Interviewer: A lysine on one helix of our target, the BRCT domain of Chlamydia felis DNA ligase, forms a salt bridge with the starting antibody Fv.

The target reads: RASASCQGKTFVITGSLEKMTRSEAEASIRNCGGKVGSSVSKSINYLVVGKDPGSKLKKAQELQIPILNESDLLKILYPN

The starting Fv reads: VH: QVQLQESGAEVMKPGASVKISCKATGYTFTNYVIEWMKQRPGGGLEYIGEIYPRNGRTYYNEKFKGKATFTADTSSNTAYMQLSSLTSEDSAVYYCARGLPLIDYWGQGTTLTVSS VL: DIELTQSPATLSVTPGDSVSLSCRASQSISVYLHWYQQKSHEPPRLLIKYAIQKASGIPSRFSGSGSGTDFTLSINSVETEDFGMYFCGQNSKLPYTFGGGTKLEIK

The two are predicted to dock like this:
Amino acid sequence: RASASCQGKTFVITGSLEKMTRSEAEASIRNCGGKVGSSVSKSINYLVVGKDPGSKLKKAQELQIPILNESDLLKILYPN
Amino acid sequence: QVQLQESGAEVMKPGASVKISCKATGYTFTNYVIEWMKQRPGGGLEYIGEIYPRNGRTYYNEKFKGKATFTADTSSNTAYMQLSSLTSEDSAVYYCARGLPLIDYWGQGTTLTVSS
Amino acid sequence: DIELTQSPATLSVTPGDSVSLSCRASQSISVYLHWYQQKSHEPPRLLIKYAIQKASGIPSRFSGSGSGTDFTLSINSVETEDFGMYFCGQNSKLPYTFGGGTKLEIK
Repeated sequence: RASASCQGKTFVITGSLEKMTRSEAEASIRNCGGKVGSSVSKSINYLVVGKDPGSKLKKAQELQIPILNESDLLKILYPN
Repeated sequence: QVQLQESGAEVMKPGASVKISCKATGYTFTNYVIEWMKQRPGGGLEYIGEIYPRNGRTYYNEKFKGKATFTADTSSNTAYMQLSSLTSEDSAVYYCARGLPLIDYWGQGTTLTVSS
Repeated sequence: DIELTQSPATLSVTPGDSVSLSCRASQSISVYLHWYQQKSHEPPRLLIKYAIQKASGIPSRFSGSGSGTDFTLSINSVETEDFGMYFCGQNSKLPYTFGGGTKLEIK
């Protein structure tokens, strides 16, 4: 049964992840009850930052959006 | 307002064990990690490890494996760190803090003194 | 483990002086560097997160800069309540690590 650990949370992913493809991460977020957005705004909950993140990182910092690295995301997505 | 309230100072003999508590208020306990740190007198901060109360997942810094053990009780919003086989090297102030995505709010610290 | 080296170890200043504190990482930690203030007999307090972002309630005289391996905390016009220890900490890679600290003290 899919976890609801992301219920009510909207994630945006920027840059490349090491342990999963972007598609895999997005699917996992949706499977735990979360939503995936395409742009950084005050309405999102988290920016997930991989390698070479581009302008979305700067915008998230300006809007004070919580920033997760891939390890942080894995803690949210998967129990041990 | 986020608050982490640690248990009181402890004076222990070598070889004993101690359990430090960290009670969280002002936020949803299961949405954040609890981080544990050690600070020796005049020294900097050392990261011991963390527990994620939602699922019990732990990480231990290799330097503290076998020394520290973390648990969490989601019914009381309290995290615990047990330190075993105490030596004088364990005398320090121990902090819990809220994490994920970063260490932001800290408890007041628990002073542990280990002496004969 | 990622080593954080802070300099100087001690900085003696008069209130009103402006200062810069350095933190250098042994490998790139991107923006995952945070600054903490610790006054005597108190827990650390988050000042700057992700290299440049002031934490909630932190006065405008505090600012952070840098990325990768070289980071700076700047205090413009030091006030008497600013004296104490300053630590940098990284959460780029486990185990998380902290610098040895810079003591800001009254001259």

How do they meet?

Designer: That lysine, Lys75, pairs with HC Glu50, while the light chain lies along Leu57, Gln61, Ile67 and Asn69. HC and LC mark the antibody's heavy and light chains, each numbered sequentially; unprefixed residues are the target's. All structures and binding outcomes here are computational estimates, and none has been measured. Each design modifies the best so far, the reference, and is compared with it.

Interviewer: What does HC P101D/LC Y50F/LC Y96L do?

Designer: HC Pro101 rests against Leu68, LC Tyr50 hydrogen-bonds to Gln61 and Ile67, and LC Tyr96 to Lys75. Predicted affinity falls sharply, and no reliable pose emerges. Putting charge beside a leucine or removing hydroxyls could be responsible, but the substitutions cannot be separated.

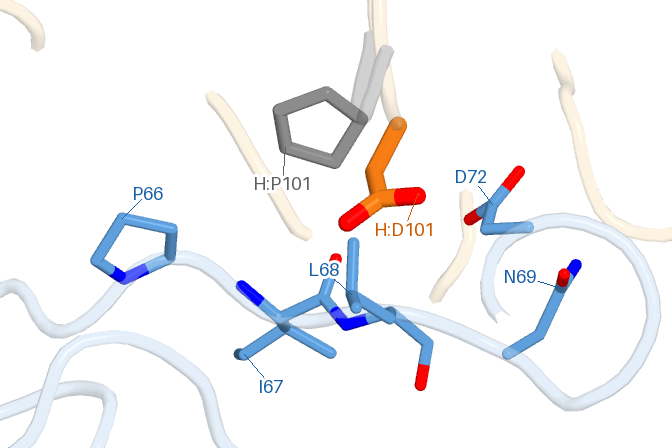
HC P101D laid onto the reference pose near Leu68 and Asp72, with the old side chain gray, the new orange and target residues blue. Dashes in these pictures mark polar contacts in a single prediction; the text counts only contacts that most of the models share.

Interviewer: And HC R57I/HC L100S/LC L94Q?

Designer: HC Arg57 hydrogen-bonds to Asn80 and the Tyr78 backbone, HC Leu100 contacts Asp72, and LC Leu94 grazes Ser71. This design is far inferior by the score. Its placement is uncertain, so lost arginine bonds and leucine bulk are only possible explanations.

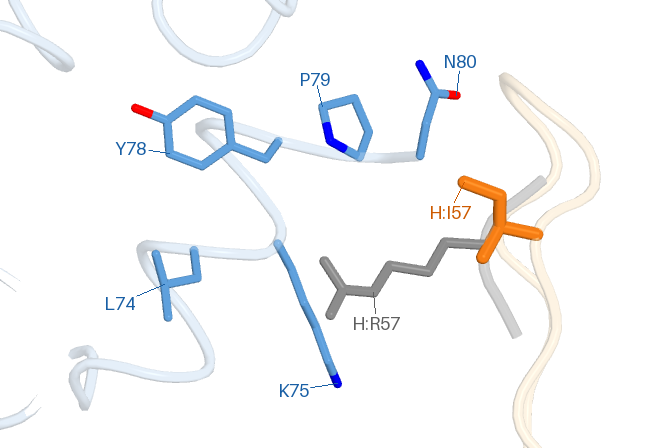
HC R57I near Tyr78, Pro79 and Asn80.

Interviewer: What about LC Y32F?

Designer: The tyrosine leans on Asn69. Removing its hydroxyl is expected to enhance affinity, and this becomes the reference. Phenylalanine contacts Val49, Ile67, Leu68 and Asn69, while LC Ser92 gains a backbone hydrogen bond to Asn69. A plain ring probably settles better into this largely hydrophobic patch.

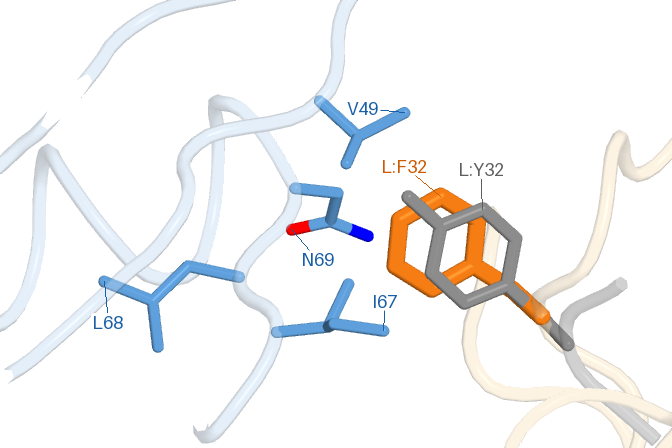
LC Y32F with Val49, Ile67, Leu68 and Asn69.

Interviewer: Next door, LC V31F?

Designer: The valine touches Leu57. With phenylalanine, the design is predicted to bind more weakly. The ring finds no additional partner, and a distant hydrogen bond from HC Asn55 to Pro79 disappears, perhaps because the bulk shifts the pose.

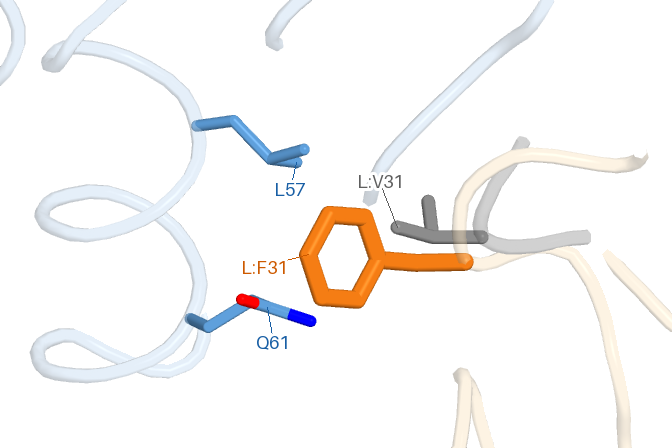
LC V31F beside Leu57 and Gln61.

Interviewer: How does LC Y50M fare?

Designer: The tyrosine lies against Ile67 and hydrogen-bonds to its backbone, while its own backbone bonds to Gln61. Predicted affinity is about unchanged, so the reference stays. Methionine keeps the packing and the Gln61 bond, which apparently suffice despite losing the Ile67 bond and LC Ser92's bond to Asn69.

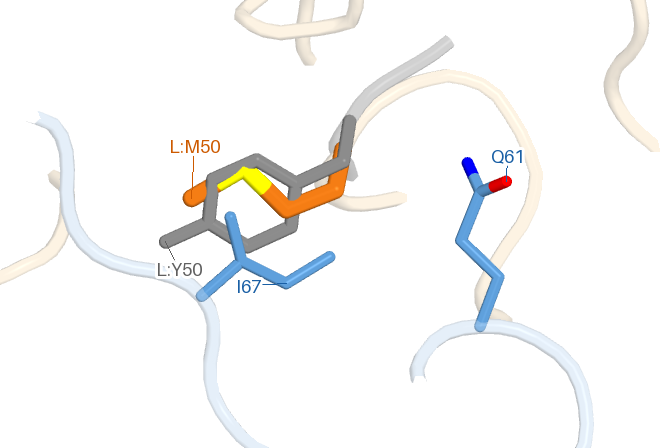
LC Y50M with Gln61 and Ile67.

Interviewer: And LC Q53M?

Designer: In the reference, this glutamine sits against Gln61. Predicted affinity rises, and the substitution is kept. Methionine reaches both Gln61 and Gln64, its flexible, nonpolar chain plausibly covering their methylene groups.

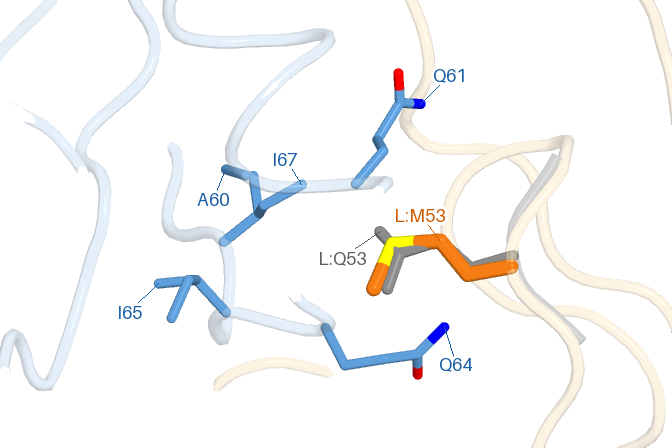
LC Q53M near Gln61 and Gln64.

Interviewer: What happens with HC N55V?

Designer: The asparagine contacts Pro79. The design is about level by the score and is not adopted. Valine touches Pro79 and Asn80, and HC Leu100 reaches Lys75, but these extra contacts bring no evident benefit.

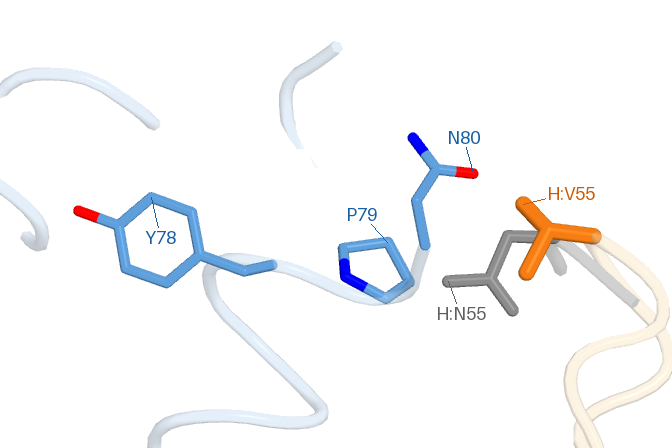
HC N55V beside Tyr78, Pro79 and Asn80.

Interviewer: What about LC Y50I?

Designer: This again replaces the tyrosine bonded to Gln61 and Ile67. Predicted affinity holds roughly steady, and tyrosine remains. Isoleucine keeps and loses the same contacts as methionine, suggesting that the aromatic ring is dispensable.

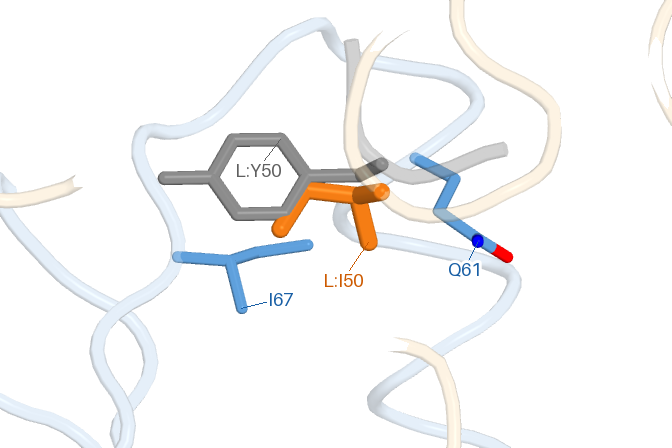
LC Y50I with Gln61 and Ile67.

Interviewer: And LC Y50I/I52V/S92E?

Designer: Besides that tyrosine, this changes LC Ile52, which touches Gln61, and LC Ser92, whose backbone bonds to Asn69. The design is predicted to bind more tightly, so all three carry forward. LC Ile50 contacts Gln61 and Ile67, LC Val52 still meets Gln61, and LC Glu92 hydrogen-bonds to Asn69, a carboxylate suiting an amide donor. Since LC Y50I alone is neutral, the gain probably involves one or both of its companions.

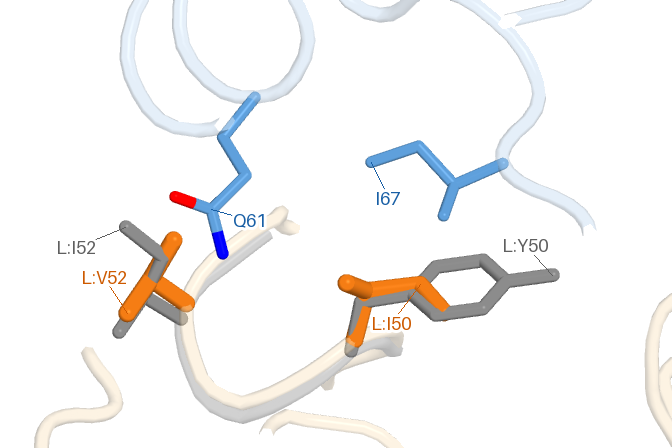
LC Y50I/I52V beside Gln61 and Ile67.

Interviewer: What does LC N91K do?

Designer: The asparagine's backbone bonds to Asn69. Lysine is expected to reduce affinity. That bond survives, and LC Glu92 adds a backbone bond to Asn69, so the contacts do not explain the decline.

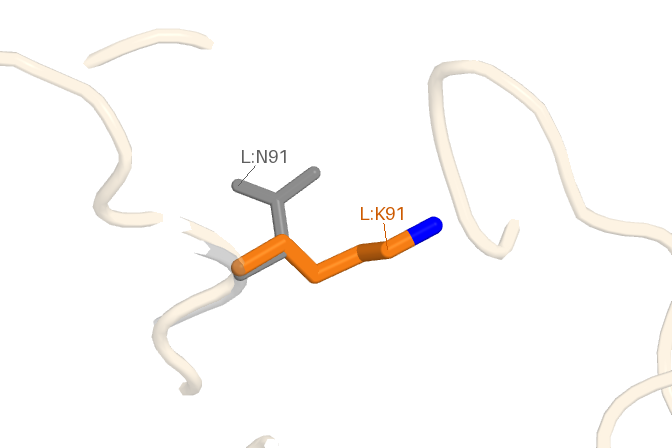
Close-up of LC N91K.

Interviewer: How about HC E50W/P101Y?

Designer: The glutamate holds the Lys75 salt bridge, and the proline meets Leu68. Predicted affinity falls steeply. Tryptophan merely lies against Lys75, tyrosine spreads over Pro66, Leu68 and Asp72, and HC Leu100 trades Asp72 for Ile76. Added surface may not repay the lost charge pair, though the tyrosine could also disturb its loop.

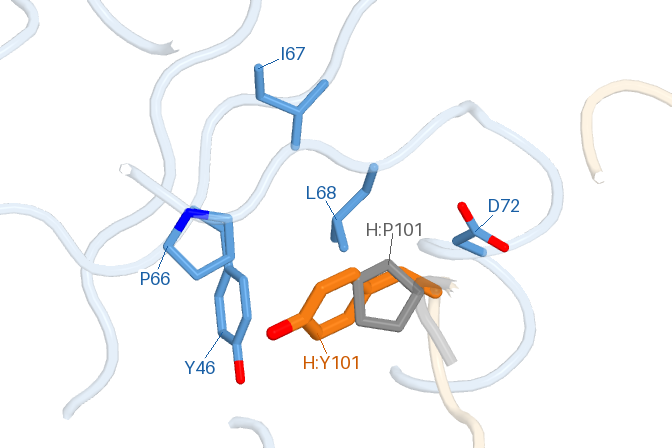
HC P101Y near Pro66, Leu68 and Asp72.

Interviewer: And HC N55V/LC S30L?

Designer: HC Asn55 touches Pro79 and bonds to its backbone; LC Ser30 has no consistent partner. This design is superior by the score and becomes the reference. Valine contacts Pro79 and Asn80, and leucine reaches Gly50 and Lys51. HC Arg57 gains a bond to the Pro79 backbone and LC Lys93 a salt bridge with Glu18, while LC Ile50 loses its Gln61 packing. The valine's earlier neutrality points toward the leucine, but that comparison uses a different reference.

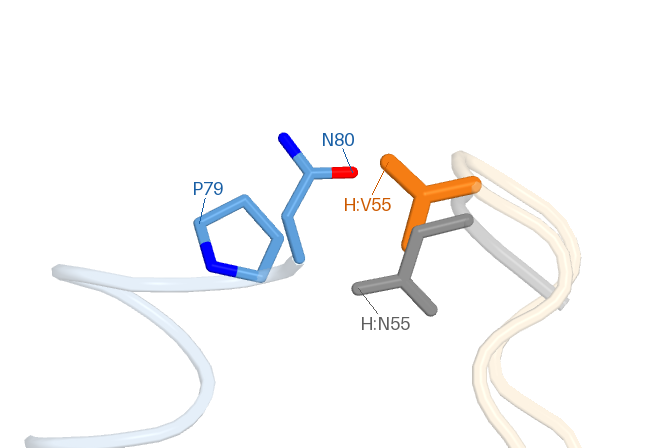
HC N55V with Pro79 and Asn80.

Interviewer: What about LC Y96N?

Designer: The tyrosine hydrogen-bonds to Lys75. Predicted affinity falls. Asparagine makes no lasting target contact, probably being too short to reach the lysine.

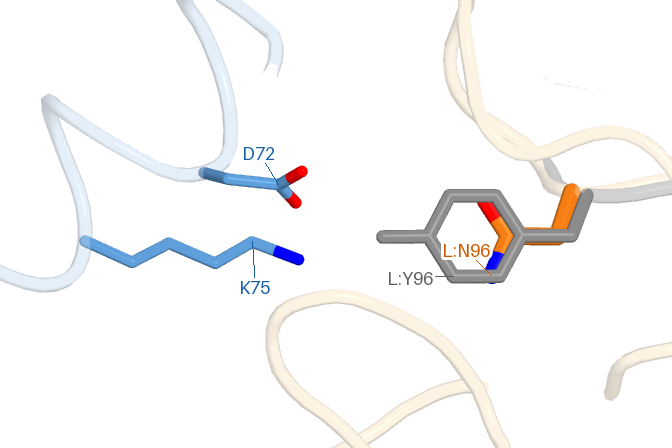
LC Y96N near Asp72 and Lys75.

Interviewer: How does HC V55Q/LC F32T/LC Y96W fare?

Designer: The valine contacts Pro79 and Asn80, the phenylalanine covers the Val49 patch, and the tyrosine bonds to Lys75. The design is predicted to bind far more weakly. Glutamine keeps only Pro79, threonine just brushes Asn69, and tryptophan finds no stable partner. Any of these losses could contribute.

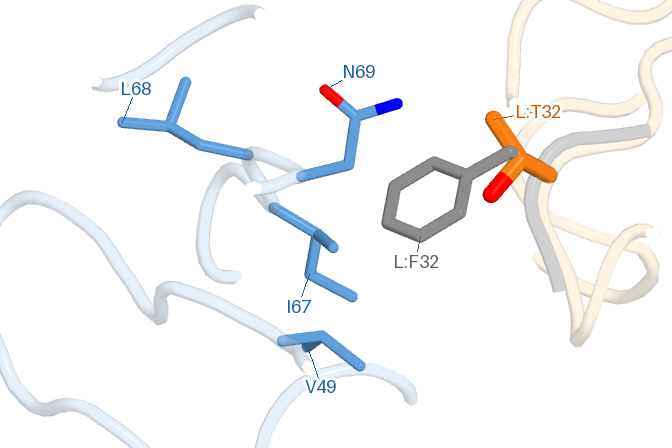
LC F32T with Val49, Ile67, Leu68 and Asn69.

Interviewer: And HC R54T/LC N91Y?

Designer: HC Arg54 lies against Pro79, and LC Asn91 has its backbone bond to Asn69. The pair is expected to reduce affinity greatly. Threonine leaves Pro79 and only skims Arg1, while tyrosine preserves the backbone bond. Lost proline coverage or crowding by the new ring might be the cause.

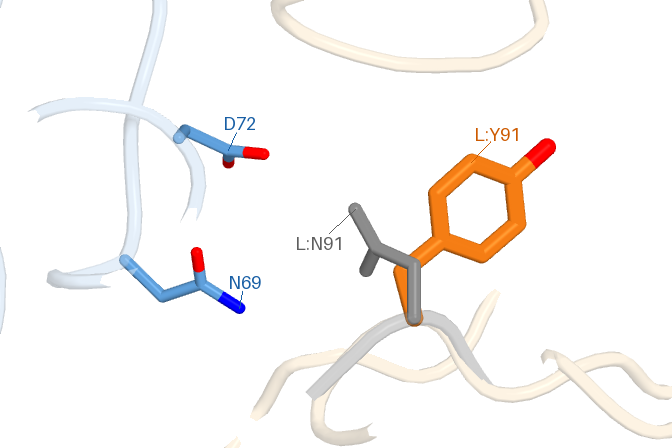
LC N91Y near Asn69 and Asp72.

Interviewer: What happens with LC F32A/I50A/M53L?

Designer: The phenylalanine covers the Val49 patch, the isoleucine meets Ile67 and bonds to Gln61, and the methionine spans Gln61 and Gln64. By the score, the result is far inferior. LC Ala32 scarcely reaches Asn69, LC Ala50 keeps Ile67 but loses the Gln61 bond, and LC Leu53 exchanges Gln64 for Ile67. Stripping away hydrophobic surface is the likely cost.

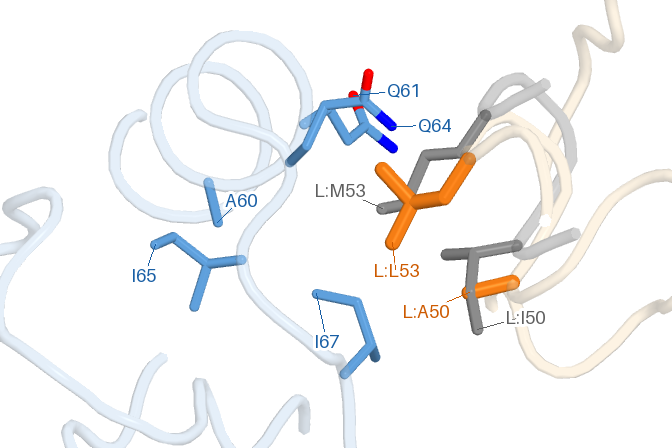
LC I50A/M53L near Gln61, Gln64 and Ile67.

Interviewer: Which design comes out best overall?

Designer: The one carrying HC N55V and LC S30L/Y32F/Y50I/I52V/Q53M/S92E. It is predicted to bind far more tightly than the start, with a confidently modelled interface.

Its sequence is: VH: QVQLQESGAEVMKPGASVKISCKATGYTFTNYVIEWMKQRPGGGLEYIGEIYPRVGRTYYNEKFKGKATFTADTSSNTAYMQLSSLTSEDSAVYYCARGLPLIDYWGQGTTLTVSS VL: DIELTQSPATLSVTPGDSVSLSCRASQSILVFLHWYQQKSHEPPRLLIKIAVMKASGIPSRFSGSGSGTDFTLSINSVETEDFGMYFCGQNEKLPYTFGGGTKLEIK

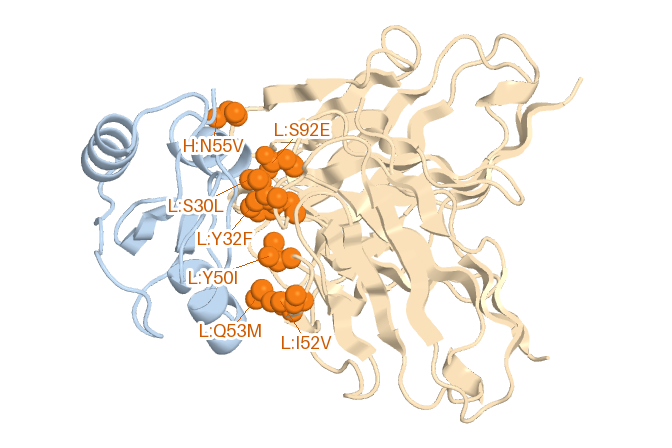
The final complex, with the target pale blue, the binder pale orange and side chains differing from the start as orange spheres.

Interviewer: So what does this target want from a binder?

Designer: The predictions favor nonpolar light-chain contacts, most clearly LC Phe32 against Val49, Ile67 and Leu68, and LC Met53 across Gln61 and Gln64. LC position 50 accepts tyrosine, methionine or isoleucine. Lys75 appears to want polar partners: LC Tyr96 and, on less direct evidence, HC Glu50.

Combined substitutions also support LC Leu30 near Lys51, LC Glu92 at Asn69, HC Leu100 and HC Pro101 by Asp72 and Leu68, and HC Arg54 and HC Arg57 around Pro79, without isolating any of them.

The predictions discourage phenylalanine at LC 31, lysine at LC 91 and asparagine at LC 96, along with combinations that shrink LC Phe32, replace HC Pro101 or give up the Lys75 salt bridge.